Designing a minibinder against GldI

How can one small protein complement a surface that mixes greasy patches with charges of both signs? That is the problem posed by this site on GldI, a gliding motility-associated peptidyl-prolyl isomerase from Aureivirga. Every structure here is a computed model of target and binder together, and every outcome is a prediction, not a measurement.

Target sequence: MKNKYFFILILAFGFLSCSENTPRKPIQHRSGSYFKESVEISKKHNDIEETEIKRVIALDSLNNYEASTFGFWYYFDKKNEDNNASSPKATDIVDVNYEILNLYGEVIYKKEEIGDKKIIIDKEHEIQGLNEGLKLMKEGESVTFVFPSYMAYGLNLQQEDPRIGQKQPLIYKVELKSIIKNNQK

Starting binder, 65 residues: EEVEEDDDGRRYVLREVEEEDVDEALRYGEDDDGGRERYIPLELFRDEDGRYFLLYRIFPLDEDQ

Modelled complex:
């Protein structure tokens, strides 16, 4: 009941209330002299989050992490050594599957529960981290991404999911199964 | 608006946004005029006068590395 029904209600409620009830819920509301303090607290929270991610990565001596220019880290689970294999570009449609874990390796959503997905690169997508991460992959590869919260569901800052907390960093284990190039364009 | 940098090199900017623009900025972020940087929202604030502000984290775009 709580996990599945609550998730569906959140999505439906968001759609039904978009046109009139769109005010962002107060994330930080401070009066008077505390506004500057709230901004500094948010920078501190971001520093703490990124520091914890780096700490967890440093403890994982088995994998060779790379840092992206978008503030996330990744390593290859399965690499495609074909130099001619392609990577997704804007407007390509990709077939993917993935699993979502918390920063400490606990599964939040299983691959079977999510199912195979089709994603149009640089179009509507659930998280920006996955859109940018797919561009780093070749067809047939599998990559583990470590996304800070602002590259995941934290982009809305107040979005709720029954299993994902606010400002939660996430690990995505992604398989890029195929790329459908737009041959007509 | 003034870009700030912390001791670890992280860059931030606090920007006032109109209420009607908040949802778009949160969903898509912003780019600078030259397209060389991407602004990713971290947090939404409201001051005592009811104005909205977004705290952005600033990243370079790949082509500019």
């Amino acid at each position: 009941m709580k996990n599945k029904y609550f998730f569906i209600l959140i999505l439906a409620f968001g759609f039904l209330s978009c046109s009139e009830n769109t005010p962002r819920k107060p994330i930080q509301h401070r009066s008077g002299s505390y506004f500057k303090e709230s901004v500094e607290i948010s920078k501190k929270h971001n520093d703490i989050e990124e520091t914890e991610i780096k700490r967890v990565i440093a403890l994982d001596s088995l994998n060779n992490y790379e840092a992206s220019t978008f503030g996330f880290w990744y390593y290859f689970d399965k690499k495609n050594e074909d130099n001619n294999a392609s990577s997704p570009k804007a407007t390509d449609i990709v077939d993917v599957n993935y699993e979502i874990l918390n920063l400490y390796g606990e599964v939040i959503y299983k691959k079977e529960e999510i199912g195979d997905k089709k994603i149009i690169i640089d179009k509507e997508h659930e998280i920006q981290g996955l859109n940018e991460g797919l561009k780093l992959m070749k067809e047939g590869e599998s990559v583990t991404f470590v996304f800070p919260s602002y590259m995941a569901y934290g982009l809305n800052l107040q979005q709720e999911d029954p299993r994902i907390g606010q400002k939660q960093p996430l690990i995505y284990k992604v398989e890029l199964k195929s790329i459908i190039k737009n041959n007509q364009k | 608006e003034e870009v700030e940098e912390d001791d670890d090199g992280r860059r931030y900017v606090l920007r006032e946004v109109e209420e009607e623009d908040v949802d778009e900025a949160l969903r898509y972020g912003e780019d600078d005029d030259g397209g060389r940087e991407r602004y990713i929202p971290l947090e939404l604030f409201r001051d005592e006068d009811g104005r909205y502000f977004l705290l952005y984290r600033i990243f370079p775009l790949d082509e500019d590395q």

The binder lays its strands across a target helix bearing nonpolar F35 and V39, polar S42 and N46, and charged K43, D47 and E50. It also reaches the target's F70 and Y150 rings. Each step makes substitutions in the template, the best design so far, which is initially the starting binder.

What happens when the binder takes E43V and P60K?

Result: Predicted affinity falls. Binder E43, on strand 3, hydrogen-bonds to target S42 and forms a salt bridge with target K167, and valine can do neither. Binder K60 loses proline's faint contact with target T69. The lost polar bonds are the likelier cause, though the binder also shifts position.

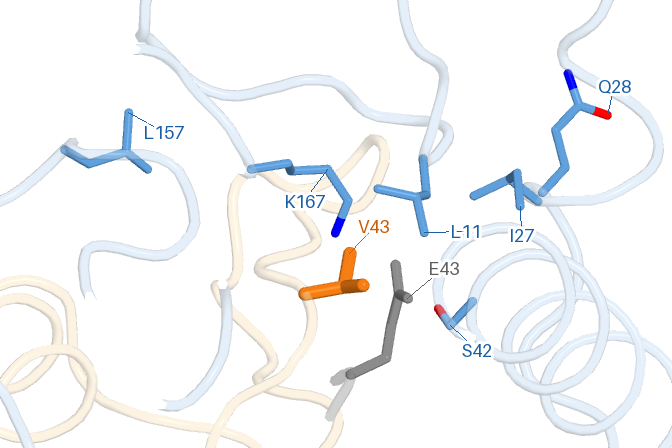
E43V near target S42 and K167, with the old side chain gray, the new one orange and target residues blue. In every panel, a dashed line is a polar contact in that particular model; a bond that most other predictions lack is treated as absent in the text.

How do L44W and F45A, neighbors on strand 3, fare?

Result: The variant is a poorer predicted binder. Binder F45 rests against target F35, S38 and V39, which alanine no longer reaches. Binder W44 finds target K4, where leucine had no lasting partner, but this apparently cannot make up for the missing ring.

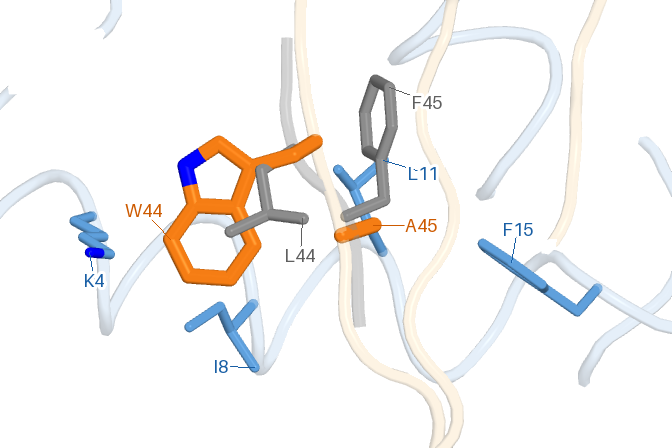
F45A and L44W with target K4, I8, L11 and F15, the old binder overlaid on the new pose.

What follows from E4Y on strand 1 and I40V on strand 3?

Result: Predicted affinity is about the same, so the template stays. Binder Y4 gives up a salt bridge to target K43 but also escapes the like charge of target E40, effects that may cancel. Binder V40 keeps isoleucine's contact with target Y150 and adds target M151.

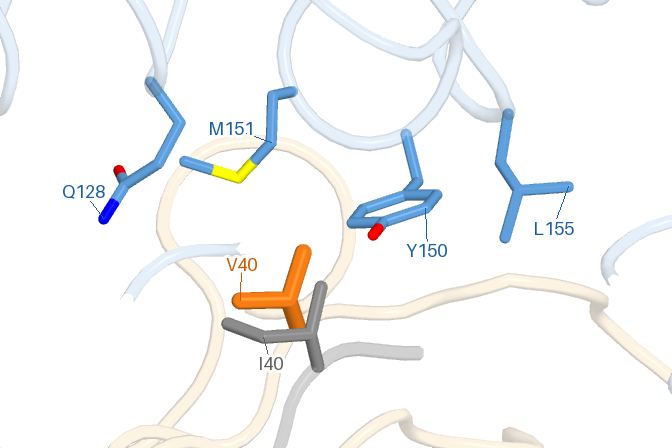
I40V with target Y150 and M151.

What do E43F and F59R do together?

Result: Predicted affinity decreases sharply. The binder cannot be placed reliably, so its new contacts are unknown. Phenylalanine cannot reproduce binder E43's bonds to target S42 and K167, and arginine puts a charge where binder F59, on strand 4, lay against target F70 and G71. Either mismatch could be responsible.

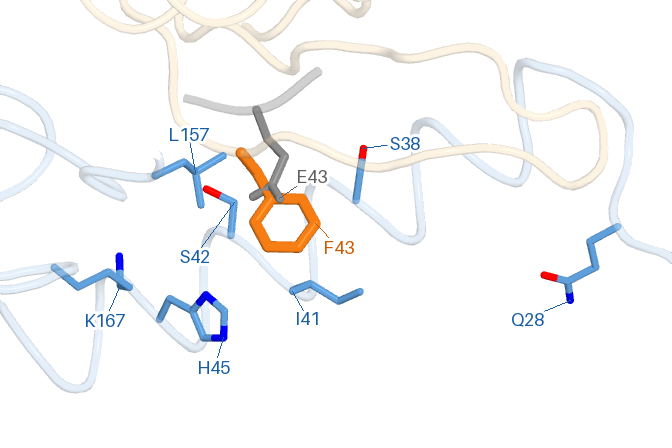
E43F with target S42, L157 and K167.

And if the pair is R38K and F59I?

Result: Predicted affinity hardly moves. Binder R38, on strand 3, leans on target F70, whereas lysine only grazes target Q128. Binder I59 loses target G71 but stays against F70, suggesting that another nonpolar side chain can stand in for the ring.

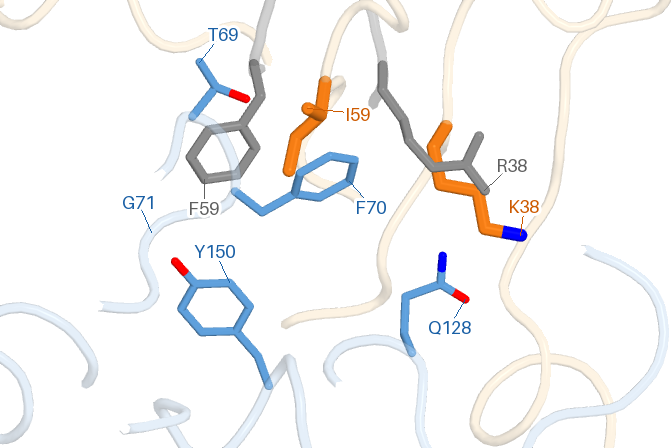
F59I and R38K with target F70, G71 and Q128.

How does the binder respond to L26M and R38H?

Result: Predicted affinity is essentially unchanged. Position 26, in the binder's helix, makes no lasting contact with either side chain. Binder H38 keeps the contact with target F70 and adds packing and a hydrogen bond with target T69, without evident benefit.

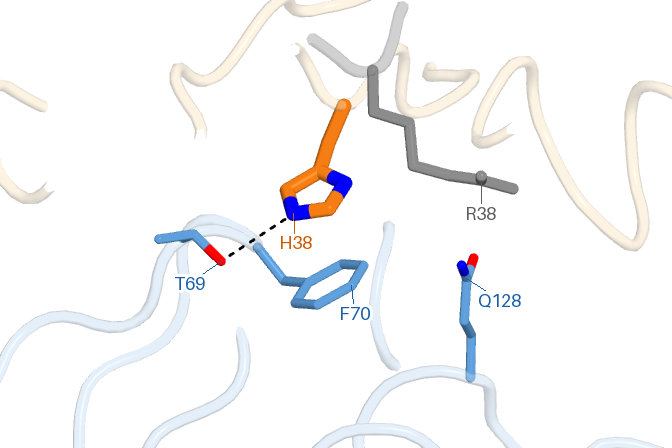
R38H with target T69 and F70.

What comes of Y12F and L61V?

Result: Predicted affinity stays level. On strand 2, binder F12 still lies against target K43 but lacks the hydroxyl that bonded to target N46. Binder R57 now bonds to N46 instead, which may compensate. Binder loop position 61 has no regular partner before or after.

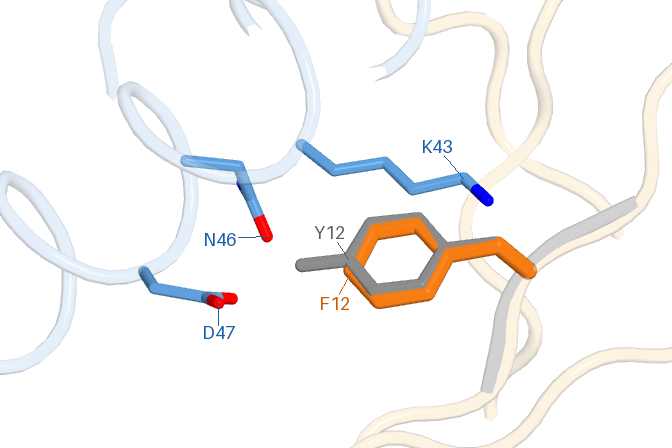
Y12F with target K43 and N46, the old binder overlaid on the new pose.

What about Y12D with R38S?

Result: Predicted affinity decreases, and the model settles on no dependable placement. Both new side chains are short, so the binder plausibly loses the packing of Y12 on target K43 and of R38 on target F70. Their separate costs are unknown.

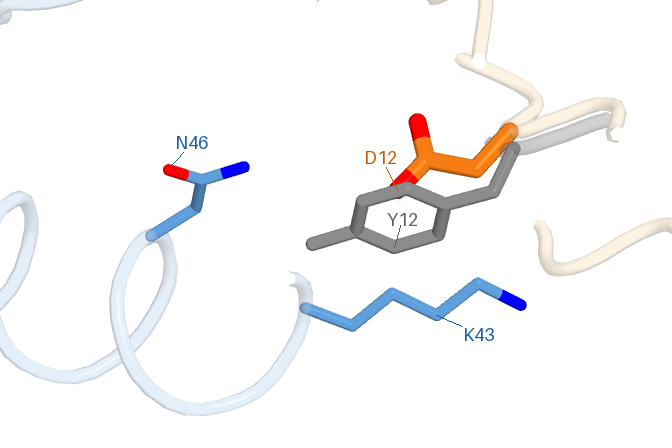
Y12D with target K43 and N46.

Where do R38Y and E43T lead?

Result: This is a poorer predicted binder, again with an uncertain pose. Threonine cannot form a salt bridge with target K167. Valine, phenylalanine and threonine at binder position 43 all accompany losses, which points to a role for the glutamate, although none is tested alone.

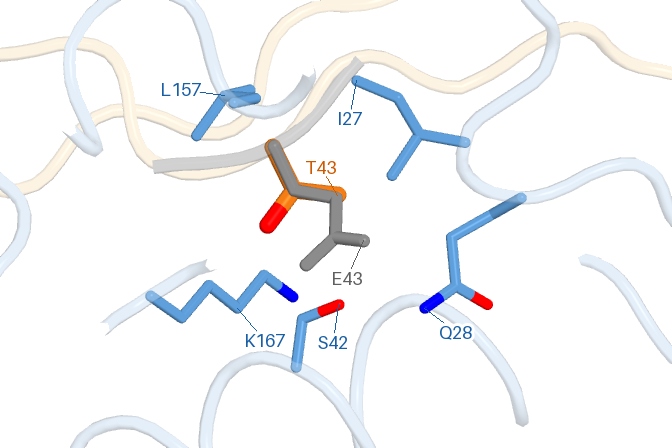
E43T with target S42 and K167, the variant overlaid on the template's pose.

What happens when strand 4 takes L55F and R57L?

Result: Predicted affinity falls. In the template, binder L55 fits against target V39 and K43, and binder R57 pairs with target E50. The new complex is too uncertain to read, but leucine cannot keep that salt bridge, and phenylalanine may crowd the target helix.

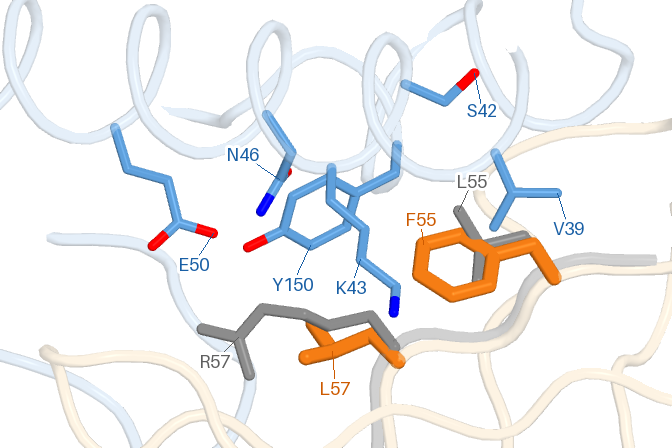
L55F and R57L with target V39, K43 and E50, the variant overlaid on the template's pose.

How do L42E and Q65V compare with the template?

Result: Predicted affinity is similar. Binder L42, on strand 3, touches target N46 and Y150. Glutamate keeps the Y150 contact and hydrogen-bonds to target S42 and N46, with a backbone hydrogen bond to target K167. The binder's previously free last residue now meets target K135. The new bonds may only repay the cost of stripping water from a charge.

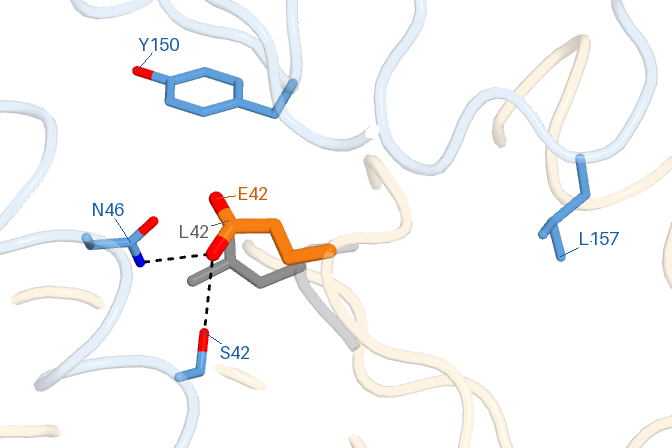
L42E with target S42, N46 and Y150.

What do the strand 3 substitutions F45Y and D47Y bring?

Result: There is little change in predicted affinity. Binder Y45 keeps phenylalanine's partners, adds target I27 and H29, and hydrogen-bonds to target S42. Binder Y47 extends from target F35 to H29 and S31. Meanwhile binder E43 loses its own bond to S42, so part of the gain may be just an exchange.

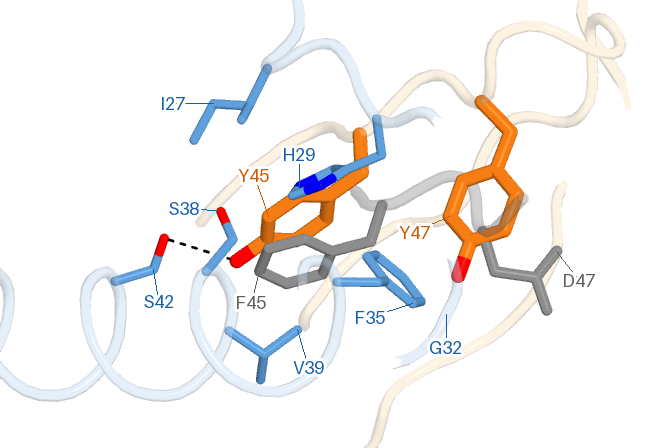
F45Y and D47Y with target H29, F35 and S42.

What is the effect of G34D, in a binder loop, with R46K on strand 3?

Result: Predicted affinity rises, and this variant becomes the template. Neither new residue holds a target contact, and the old arginine only brushed target F35. As the pose shifts, binder Y28 meets target H125 and makes a backbone hydrogen bond with target Q128, while binder I40 reaches target M151. Binder E43 loses its bond to target S42, and binder D47 leaves target F35. The benefit seems indirect, and the H125 and M151 contacts cannot explain it alone, since poorer variants have them too.

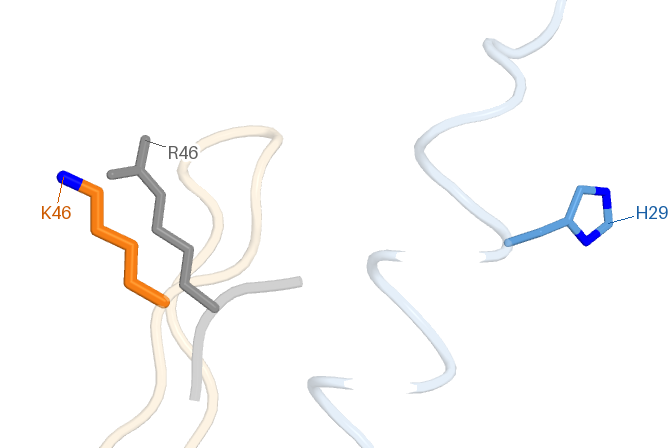
R46K with target H29.

With D34 and K46 in the binder, what do E37Y and P41A do?

Result: Predicted affinity increases, and both strand 3 substitutions join the template. Binder position 37 has no stable partner either way, and A41 only grazes target Y150, as proline grazed Y150 and L155. Backbone hydrogen bonding with target Q128 passes from binder Y28 to binder R27 and G29, while binder I40 leaves target F70 and M151. Removing proline may let the strand settle better, but its share is not isolated.

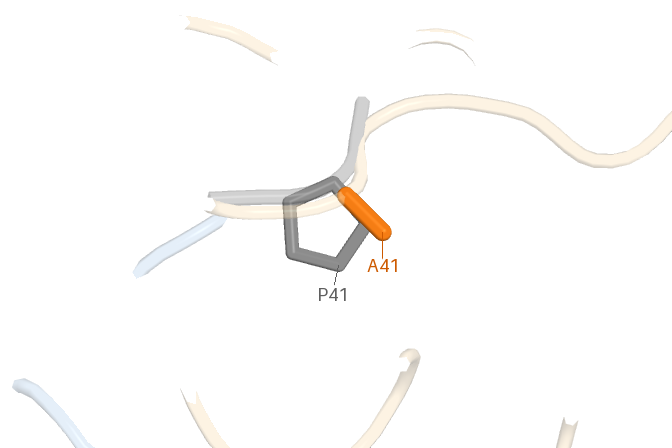
P41A, with no target residue near enough to be drawn.

How does this template respond to D23N and F59Y?

Result: Predicted affinity falls steeply. Binder helix position 23 skims target Q158 before and after. Binder Y59 keeps target F70 and Y150, adds target G71 and hydrogen-bonds to Y150. However, binder G29 loses its bond with target Q128, and binder R10 its packing on target E50. The hydroxyl may nudge the binder out of place, or the lost charge may matter, but the contacts do not explain so large a drop.

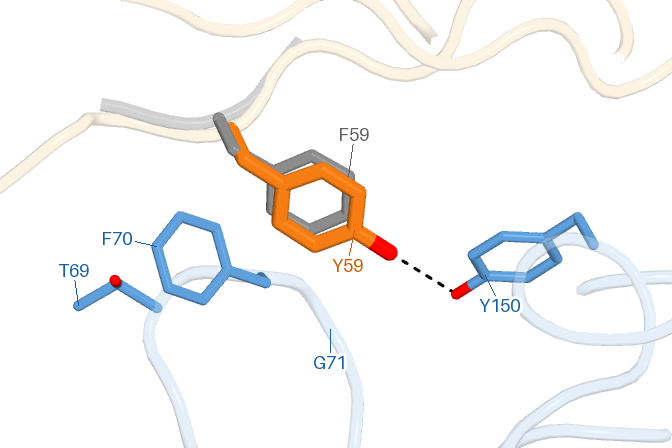
F59Y with target F70, G71 and Y150, the old binder overlaid on the new pose.

What follows from L14V on strand 2 and L55E on strand 4?

Result: The variant is a poorer predicted binder. Both leucines cover target V39, and binder L14 also covers target F35. Valine scarcely reaches V39, while glutamate trades its packing for a hydrogen bond to target S42. Uncovering this nonpolar patch probably hurts, and binder Y12 also loses its bond to target N46.

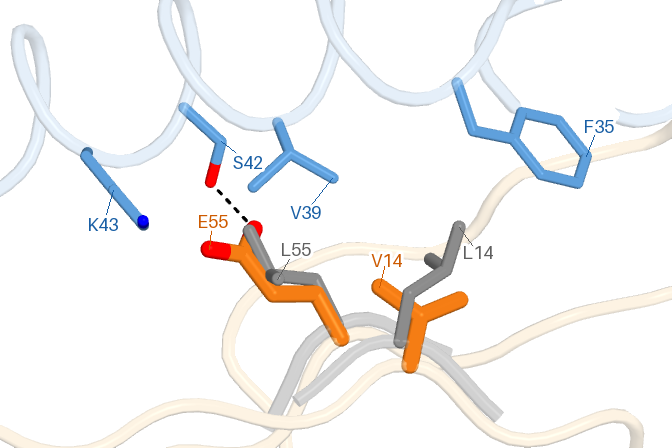
L55E and L14V with target F35, V39 and S42.

What about E4D with E19P?

Result: Predicted affinity holds roughly steady, and neither substitution is kept. Binder D4, like glutamate, pairs with target K43 and sits near the like charge of target E40. Position 19, in the binder's helix, has no lasting contact in either form.

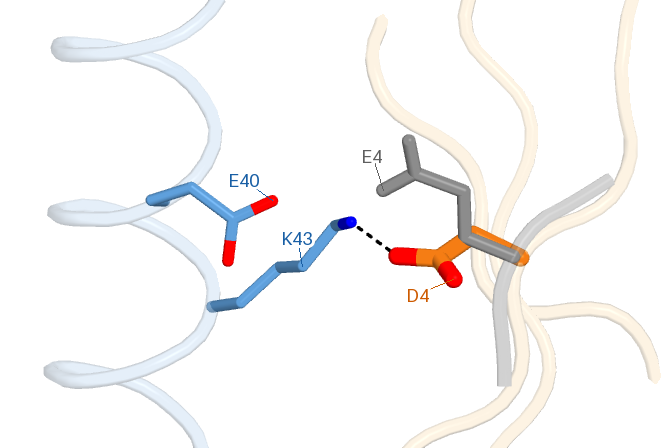
E4D with target E40 and K43.

How do I40A and L42I fare on strand 3?

Result: The variant is a much poorer predicted binder. Both positions still touch target Y150, and binder I42 still meets target N46. Yet binder R27 and G29 lose their backbone bonds with target Q128, which returns to binder Y28. Less bulk at 40 and different branching at 42 may spoil the fit even though their partners are unchanged.

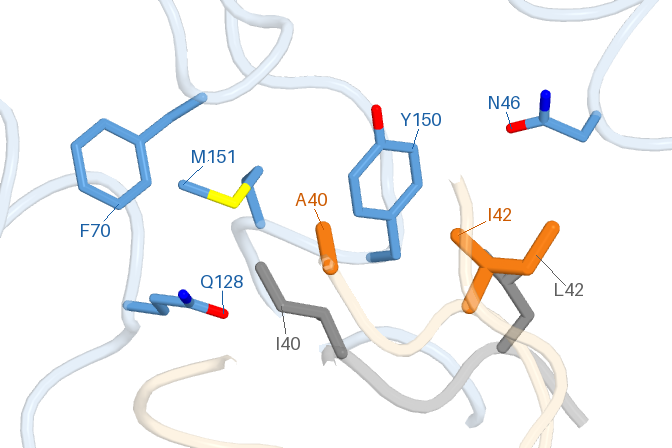
L42I and I40A with target N46, Q128 and Y150.

The best design overall carries G34D, E37Y, P41A and R46K, and is a far better predicted binder than the start, with a confidently modeled interface. None of these residues makes a firm target contact, so they probably act through the binder's shape or placement.

Final binder: EEVEEDDDGRRYVLREVEEEDVDEALRYGEDDDDGRYRYIALELFKDEDGRYFLLYRIFPLDEDQ

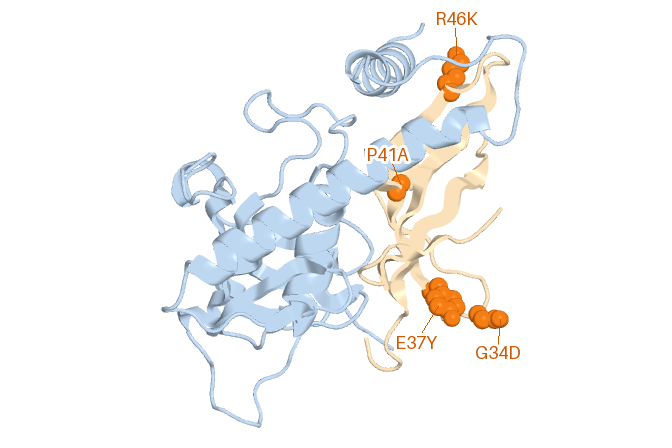
The final complex, with the target pale blue, the binder pale orange and side chains that differ from the start as orange spheres.

What, then, does GldI want from a binder? The predictions favor nonpolar cover on two patches: binder L14, F45, F53 and L55 over target F35 and V39, and binder I40, L42, F59 and L61 over target F70 and Y150. Around these, they favor matched charges, with an acid at binder 43 for target K167, and arginines at binder 10 and 57 facing the acidic stretch of target D47 and E50. The best model also has binder Y12 bonded to target N46, binder Y28 against target H125, and backbone hydrogen bonds linking binder R27 and G29 with target Q128.

The predictions tolerate binder F12, V40, E42, Y45 and I59 in the pairs tried. They argue against removing the acid at 43, cutting 40 or 45 down to alanine, placing a charge at 12, 55 or 59, or putting tyrosine at 59, though each warning rests on paired substitutions. Extra hydrogen bonds alone do not reliably raise predicted affinity, and the gains here come with the main contact side chains left in place.